# An antibody Fv at the surface of a RAMA domain protein

The starting design is an antibody Fv set against a bacterial RAMA domain-containing protein, with VH lying mainly on the target's strands and VL on a helix end and nearby loops. All structures and binding outcomes here are computed rather than measured.

Target sequence: MGYIEIADVTLQMIIDAGIILPGTSVYNSVDENIVGVLNEDGSITLDINGQLKNFPYPSGAARAIVNLSVNGWIFWKIKENNLFNTLKHYKDLYLKLNPLKNKI

Starting design: VH: QVQLVQSGAEVKKPGASVKVSCKASGYTFTGYFIEWVRQAPRQGLEWMGEIHPKIGLRRLNQKFKDRVTMTRDTSTSTVYMELSSLRSEDTAVYYCARNEPYIGFDYWGQGTLVTVSS VL: DIVMTQTPLSLSVTPGQPASISCRSSQSLENLDGDSYLYWYLHKPGQPPQLLIYEASKRASGVPDRFSGSGSGTDFTLKISRVEAEDVGVYYCMQGRKIPDTFGGGTKVEIK

Here is the predicted structure of the unmutated complex.
Amino acid sequence: MGYIEIADVTLQMIIDAGIILPGTSVYNSVDENIVGVLNEDGSITLDINGQLKNFPYPSGAARAIVNLSVNGWIFWKIKENNLFNTLKHYKDLYLKLNPLKNKI
Amino acid sequence: QVQLVQSGAEVKKPGASVKVSCKASGYTFTGYFIEWVRQAPRQGLEWMGEIHPKIGLRRLNQKFKDRVTMTRDTSTSTVYMELSSLRSEDTAVYYCARNEPYIGFDYWGQGTLVTVSS
Amino acid sequence: DIVMTQTPLSLSVTPGQPASISCRSSQSLENLDGDSYLYWYLHKPGQPPQLLIYEASKRASGVPDRFSGSGSGTDFTLKISRVEAEDVGVYYCMQGRKIPDTFGGGTKVEIK
């Protein structure tokens, strides 16, 4: 069996697979006071200067904070059972557990 | 140690509004969604919605979206649920609860009875 | 909305005997680990609801081991191995897979 590569694994795919609980908070990996909410559709909602703004992708949400091109999958982490894991951790778990199911 | 304390019982007439408070203590208030659940007499539990205290994001049950307002005051660690245009069917005990991600609604307020009578 | 159906509506149980409560969802609640976004709450008389079980089978902190949850997908069961007087109340399942969170209709447990 060969490998199956998915060019663009989305947060929605990971949520729909049950790997991430929808509606959970996301935190910046360095400054946990920077908080957003991960929506069911994989978007991230942030409070930017008193206004809620919605970002379709984790890197776009990260850029809104630091105004630099950064890897959003590392920029954001989730607290699960008192442990923090980056979004990349959950993406890697998705790819490991769904090599043949990722076509849907 | 975690505690959610709600405001007292209220009696209202149809068409009025009610605002129920929920004061949190014993944990980092801004780190958890607060849920609102009600129970009408001889009925089951019904989820009304939630608010994220840090960013103010609200998610509301569509059944109530036009009548429910949720707010928070981080300086007093308090959330509020306001239900407007009250009907007799809104007579219920209203609960707030803390949502611990992946674990569920782990701490609940004592409940607030709202009676709507003509 | 995901519909949650509980059976039975009520149970009358002799102290020390087992009890079993069924919950069915209209859509799958499963995650990849085989667990499900399925919760059980107990609403005792005069108290707020309390969390018993999360992820279909995991006991919340402080919950006695006589409570156990099982099931996956759409069919779930809460079992009490030996019912005690303090277990009286209404048991609710709840799903957290899709917004709005929805509860089952409740199962009242009483002592004979």

Numbering is sequential along each chain. Binder residues are marked VH or VL, and unmarked residues belong to the target.

VH Phe33, VH His52, VH Ile55 and VH Leu57 gather around Val37, while VH Arg59 hydrogen-bonds to Asn39. VL Arg97, VL Leu32, VL Tyr37 and VH Tyr102 hydrogen-bond to the backbone of Asp16, Ala17, Gly18 and Leu21, respectively. Each step modifies the running best and is compared with it.

## The helix end and adjoining loop

Step 1 makes VL Asn31→Ser in CDR-L1: predicted binding rises sharply, and the change is kept. Both side chains touch Gly18, but VL Leu32 now reaches Tyr94 and VL Ile99 reaches Pro22. The smaller serine may let VL settle more closely, outweighing a new approach of like charges between VL Asp35 and Glu80.

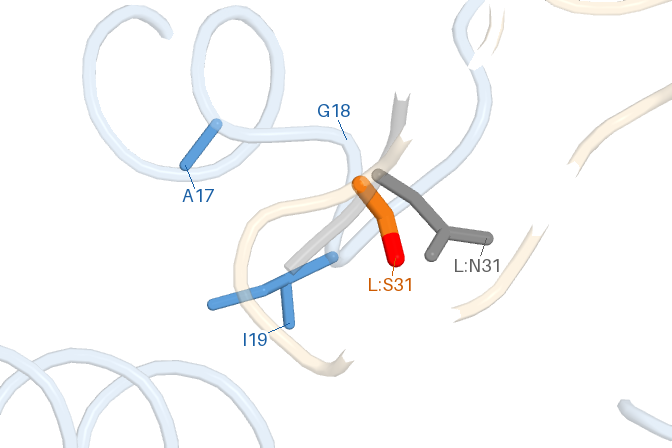
VL Asn31→Ser beside Ala17, Gly18 and Ile19, with the old side chain gray, the new one orange and target residues blue. These views use one predicted model apiece and draw its polar contacts as dashes; the text counts only contacts that most of the models share.

In step 2, VL Arg97→Tyr in CDR-L3 lowers predicted affinity, so arginine stays. The ring rests on Gly18 but gives up the bond to the Asp16 backbone, and VL Ile99 loses Pro22 and Glu40. A new bond from VH Lys54 to the Asn33 backbone apparently does not compensate.

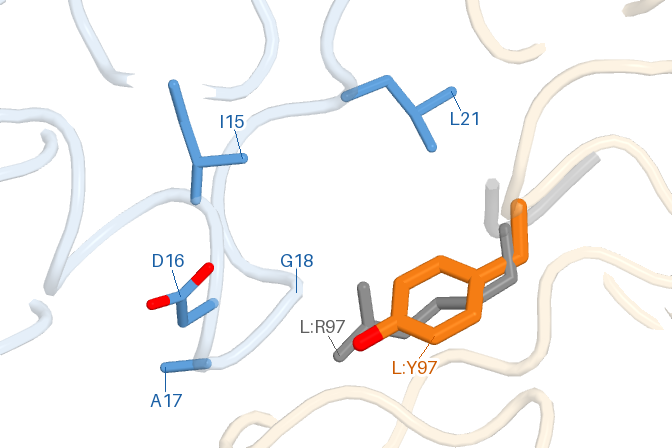
VL Arg97→Tyr near Asp16 and Gly18.

If VH Pro101→Ile and VL Asp33→Ile are made together, as in step 3, binding is expected to be better, and both carry forward. The proline only grazes Thr24, whereas its replacement lies against Leu21, Gly23 and Thr24. VL Ile33 keeps the aspartate's contact with Ile19 and adds Leu93 and Leu97, a nonpolar patch that plausibly prefers hydrocarbon to charge. VL Leu32 loses Tyr94. Either change could account for the gain.

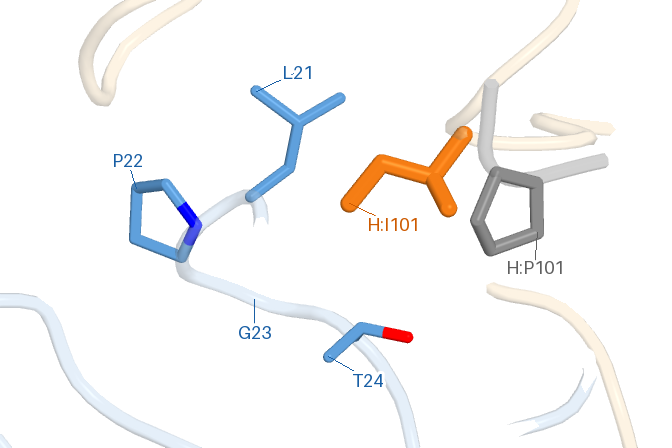
VH Pro101→Ile beside Leu21, Gly23 and Thr24.

## The strand face and the backbone contacts

Step 4 combines VH Phe33→Tyr, VH Ile55→Met and VH Leu57→Asp: predicted binding falls steeply, and the set is dropped. All three original residues touch Val37, and the latter two also meet Leu52. The variant cannot be placed reliably, so its contacts are unknown. Burying aspartate against these nonpolar residues is one possible cost.

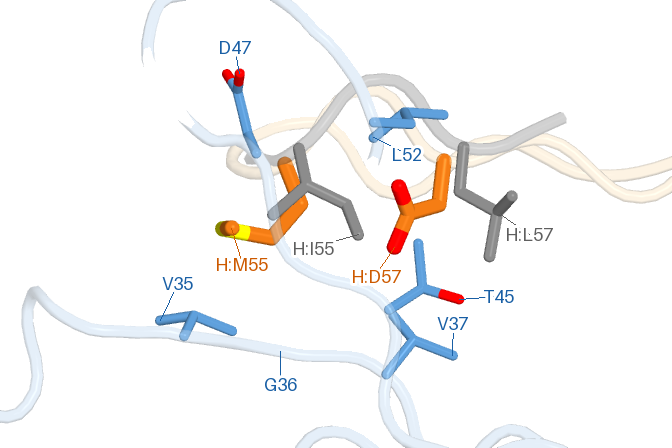
VH Ile55→Met and VH Leu57→Asp, laid onto the earlier pose near Val37 and Leu52.

In step 5, VH His52→Tyr with VH Tyr102→Phe severely compromises computed affinity, and neither is kept. In the running best, the histidine bonds to Ser25 and touches Val37, while the tyrosine bonds to the Leu21 backbone and lies among Leu21, Ile78 and Glu80. No dependable complex emerges. The missing hydroxyl, crowding by the larger ring at VH 52, or both may be responsible.

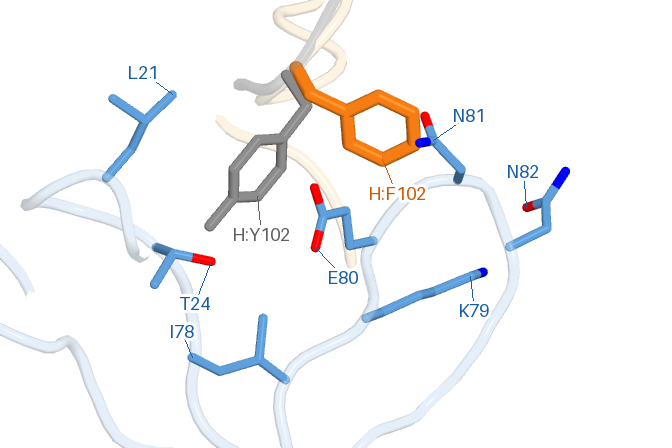
VH Tyr102→Phe, overlaid on the earlier pose among Leu21, Ile78 and Glu80.

With VL Arg97→Leu, step 6, binding is expected to be poorer, and arginine is retained. At this stage it bonds to the backbone of both Ile15 and Asp16, whereas leucine only brushes Gly18, Leu21 and Pro22. Exposed carbonyls at a helix end generally suit a positively charged donor, which leucine cannot supply.

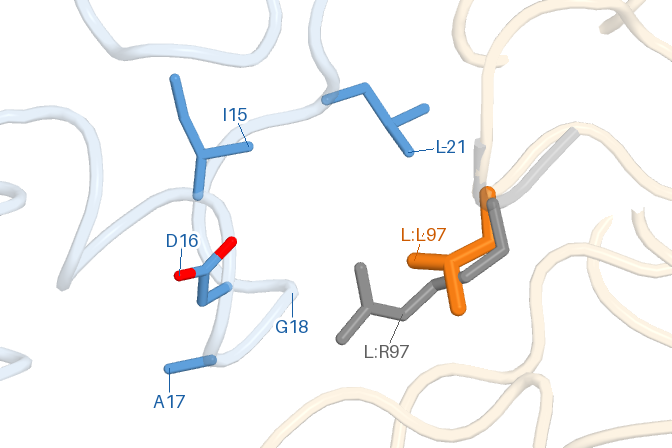
VL Arg97→Leu near Ile15, Asp16 and Gly18.

Step 7 makes VH Arg59→Tyr: predicted binding drops far below the running best, which stands. The arginine only skims Gly23, Val37 and Asn39 in the current model, and the variant has no trustworthy placement. The contacts do not explain so large a loss.

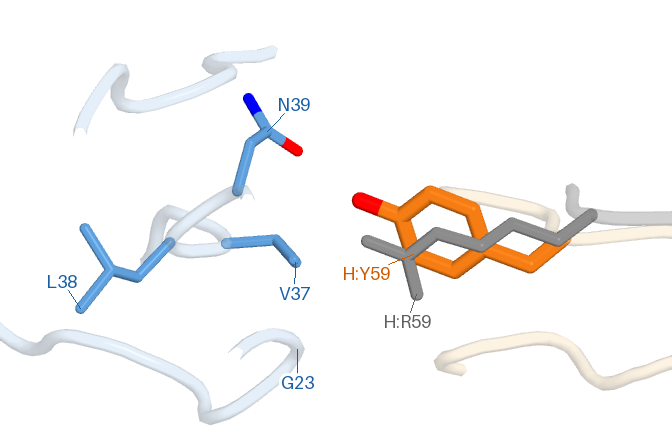
VH Arg59→Tyr, superimposed on the earlier pose near Val37 and Asn39.

In step 8, VH Tyr102→Asn, VL Ser31→Ala and VL Arg97→Asn greatly weaken modelled affinity and are discarded. The original residues contact the stretch from Ile15 to Leu21, and where their replacements sit is uncertain. The asparagines can form hydrogen bonds but may be too short to reach the same backbone partners.

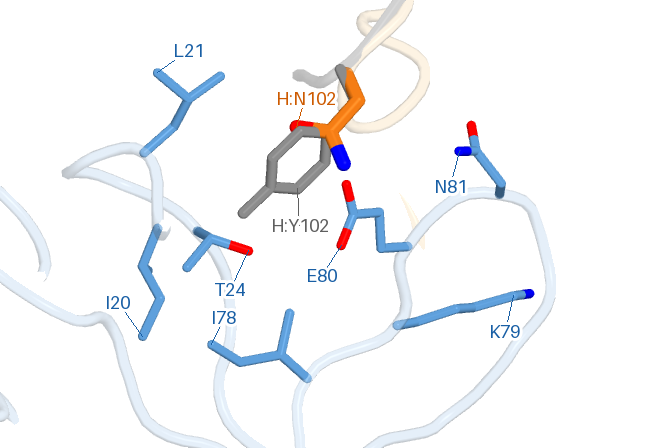
VH Tyr102→Asn, laid onto the earlier pose near Leu21 and Glu80.

## Around Gly18 and Pro22

If VL Ser31→Met and VL Tyr37→Phe are made, in step 9, binding is predicted to be much poorer, so both are set aside. Methionine still touches Gly18. Phenylalanine keeps Leu21 but loses Gly18, including the backbone bond that needs a hydroxyl. VH Phe33 gains Gly23, yet the bonds from VH Tyr102 to Leu21 and VL Arg97 to Ile15 vanish, and VL Ile99 leaves Pro22, suggesting a wider disturbance.

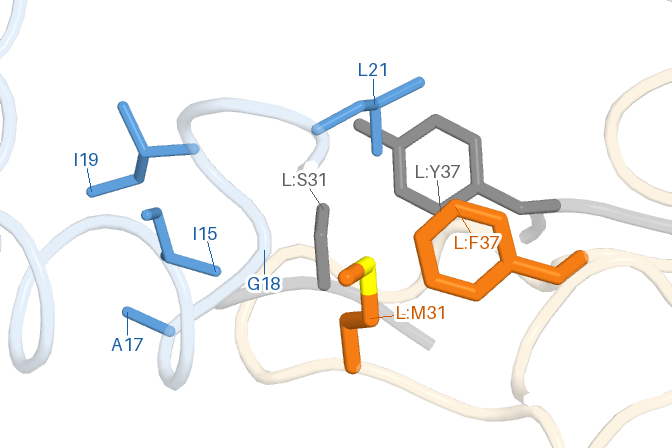
VL Ser31→Met and VL Tyr37→Phe around Gly18 and Leu21.

Step 10 combines VH Phe33→Thr, VL Leu32→Phe and VL Ile33→Leu: computed binding goes down, and none is retained. Threonine loses Val37, and VL Leu33 no longer reaches Leu93. VL Phe32 keeps the backbone bond to Ala17 but trades Leu97 for Asn98. Backbone bonds from VH Gly31 to Tyr27 and VL Arg97 to Ile15 also disappear. Thinner coverage of the nonpolar helix patch may contribute.

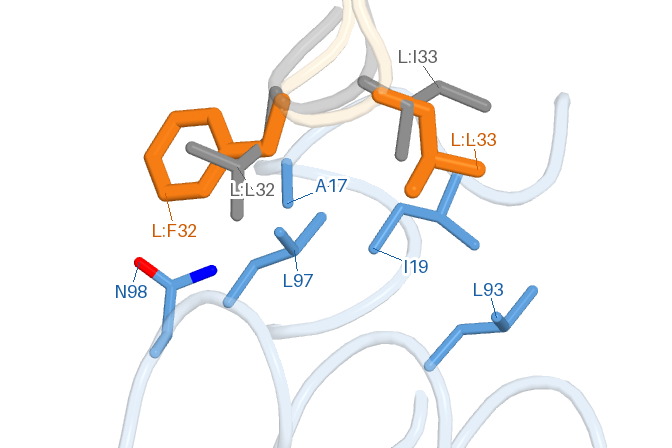
VL Leu32→Phe and VL Ile33→Leu near Ile19, Leu93 and Leu97.

In step 11, VH Phe33→Pro, VL Ile99→Tyr and VL Asp101→Tyr boost predicted affinity and become part of the running best. VL Tyr99 covers Pro22 and Gly23, where isoleucine met Pro22 and Glu40. VL Tyr101 grazes Pro22, whereas aspartate had no steady contact, and VH Pro33 leaves Val37 for a light touch on Gly23. VH Tyr102 gains a hydrogen bond to Thr24 as VH Ile101 loses that neighbour, and VL Arg97 loses its Ile15 bond. Aromatic rings often lie well against proline and glycine, which may help, although no change is isolated.

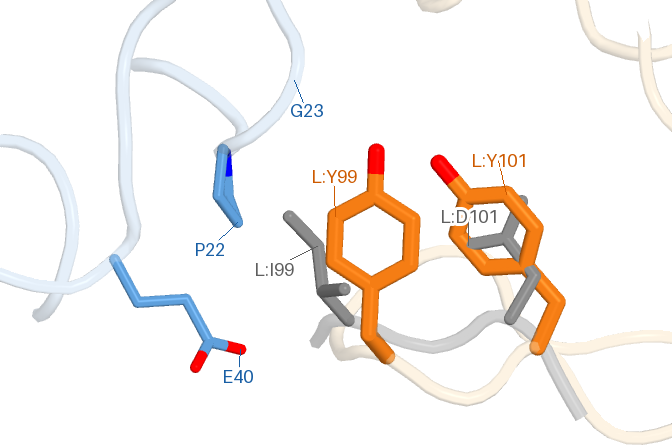
VL Ile99→Tyr and VL Asp101→Tyr beside Pro22, Gly23 and Glu40.

With VH His52→Phe and VL Tyr37→Trp, step 12, binding is expected to be comparable, and the running best stands. Phenylalanine keeps the histidine's Val37 contact and adds Gly23. Tryptophan stops packing against Gly18 but still bonds to its backbone and touches Leu21, suggesting that the indole NH can stand in for the hydroxyl.

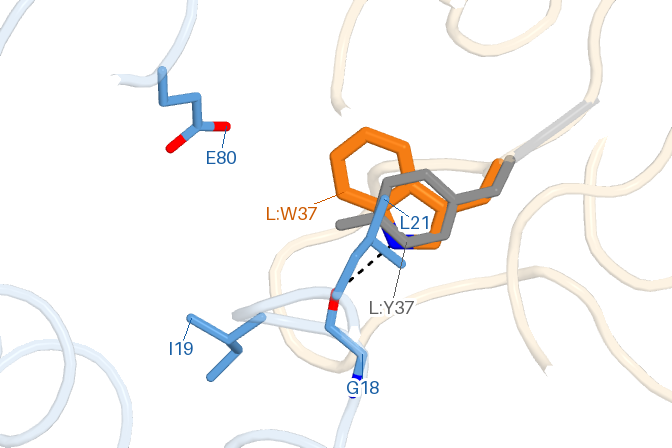
VL Tyr37→Trp beside Gly18 and Leu21.

## The VL framework and the CDR loops

Step 13 makes VL Tyr54→Leu in the framework: predicted binding is flat, and tyrosine stays. It only brushes Asn81, and leucine makes no lasting contact, so little seems to be at stake.

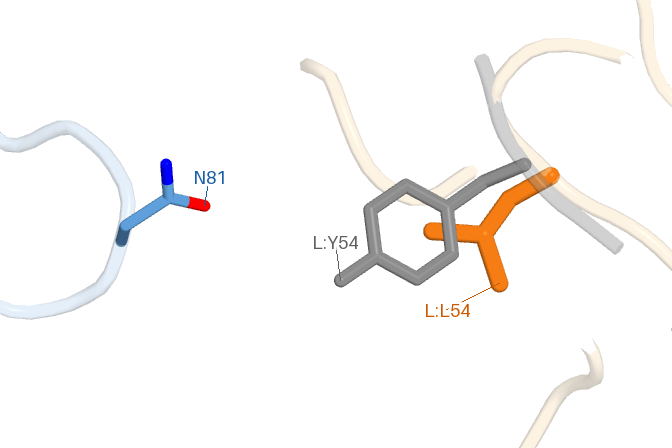
VL Tyr54→Leu near Asn81.

In step 14, VL Arg97→Phe spares modelled affinity but is not adopted. Packing against Gly18 replaces the Asp16 bond, VL Tyr99 gains a backbone bond to Glu40, and VH Tyr102 loses its packing against Thr24. The similar tyrosine change in step 2 lost the Glu40 bond instead, so the cost of replacing arginine may depend on its neighbours.

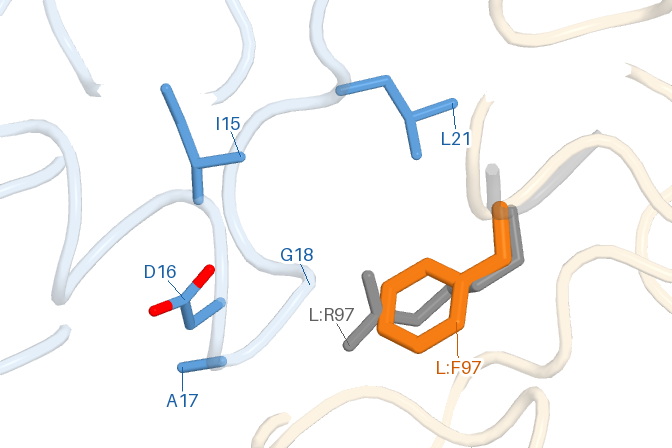
VL Arg97→Phe near Asp16 and Gly18.

If VH Leu57→Phe, VH Arg59→Ser and VL Ser31→Tyr are made, in step 15, binding is predicted to be far poorer, and all are rejected. Phenylalanine preserves the contacts with Val37, Thr45 and Leu52. Serine loses the bonds that arginine now makes to Asn39 and the Leu38 backbone, while VL Tyr31 extends from Gly18 to Ile19. The lost bonds and the added bulk beside Gly18 are both plausible causes.

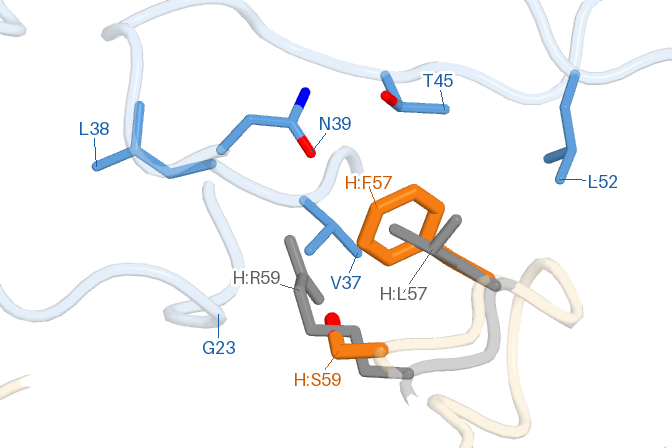
VH Leu57→Phe and VH Arg59→Ser near Val37, Leu38, Asn39 and Leu52.

## The whole interface

The best design is that of step 11, predicted to bind far better than the start. It carries VH Phe33→Pro, VH Pro101→Ile, VL Asn31→Ser, VL Asp33→Ile, VL Ile99→Tyr and VL Asp101→Tyr.

Final design: VH: QVQLVQSGAEVKKPGASVKVSCKASGYTFTGYPIEWVRQAPRQGLEWMGEIHPKIGLRRLNQKFKDRVTMTRDTSTSTVYMELSSLRSEDTAVYYCARNEIYIGFDYWGQGTLVTVSS VL: DIVMTQTPLSLSVTPGQPASISCRSSQSLESLIGDSYLYWYLHKPGQPPQLLIYEASKRASGVPDRFSGSGSGTDFTLKISRVEAEDVGVYYCMQGRKYPYTFGGGTKVEIK

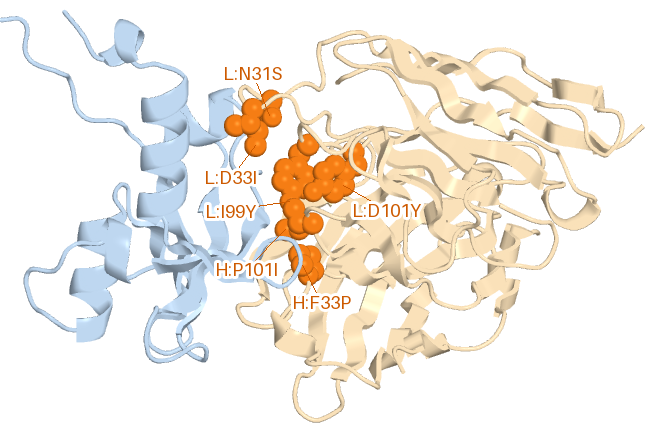
The final complex, with the target pale blue, the binder pale orange and side chains that differ from the start as orange spheres.

The predictions favor hydrogen-bond donors along the target's exposed backbone: VH Tyr102 at Leu21, and tyrosine or perhaps tryptophan at VL 37 for Gly18. Beside Gly18, serine at VL 31 is the only change that improves predicted binding when tested alone. Arginine suits VL 97 at Asp16, although phenylalanine matches it in the final background.

Around these bonds, the favored side chains are nonpolar or aromatic. VL Leu32 and VL Ile33 cover the patch around Ile19 and Leu97, VH Ile101 and VL Tyr99 cover Leu21 to Gly23, and VH Ile55 and VH Leu57 cover Val37 and Leu52, with VH Arg59 bonding alongside.

The predictions argue against tyrosine at VH 59 and, in the backgrounds tested, leucine or tyrosine at VL 97. Less firmly, because the evidence comes from combined changes, they discourage bulk at VL 31, an acid at VH 57, and side chains that cannot keep the backbone bonds at VL 37 and VH 102.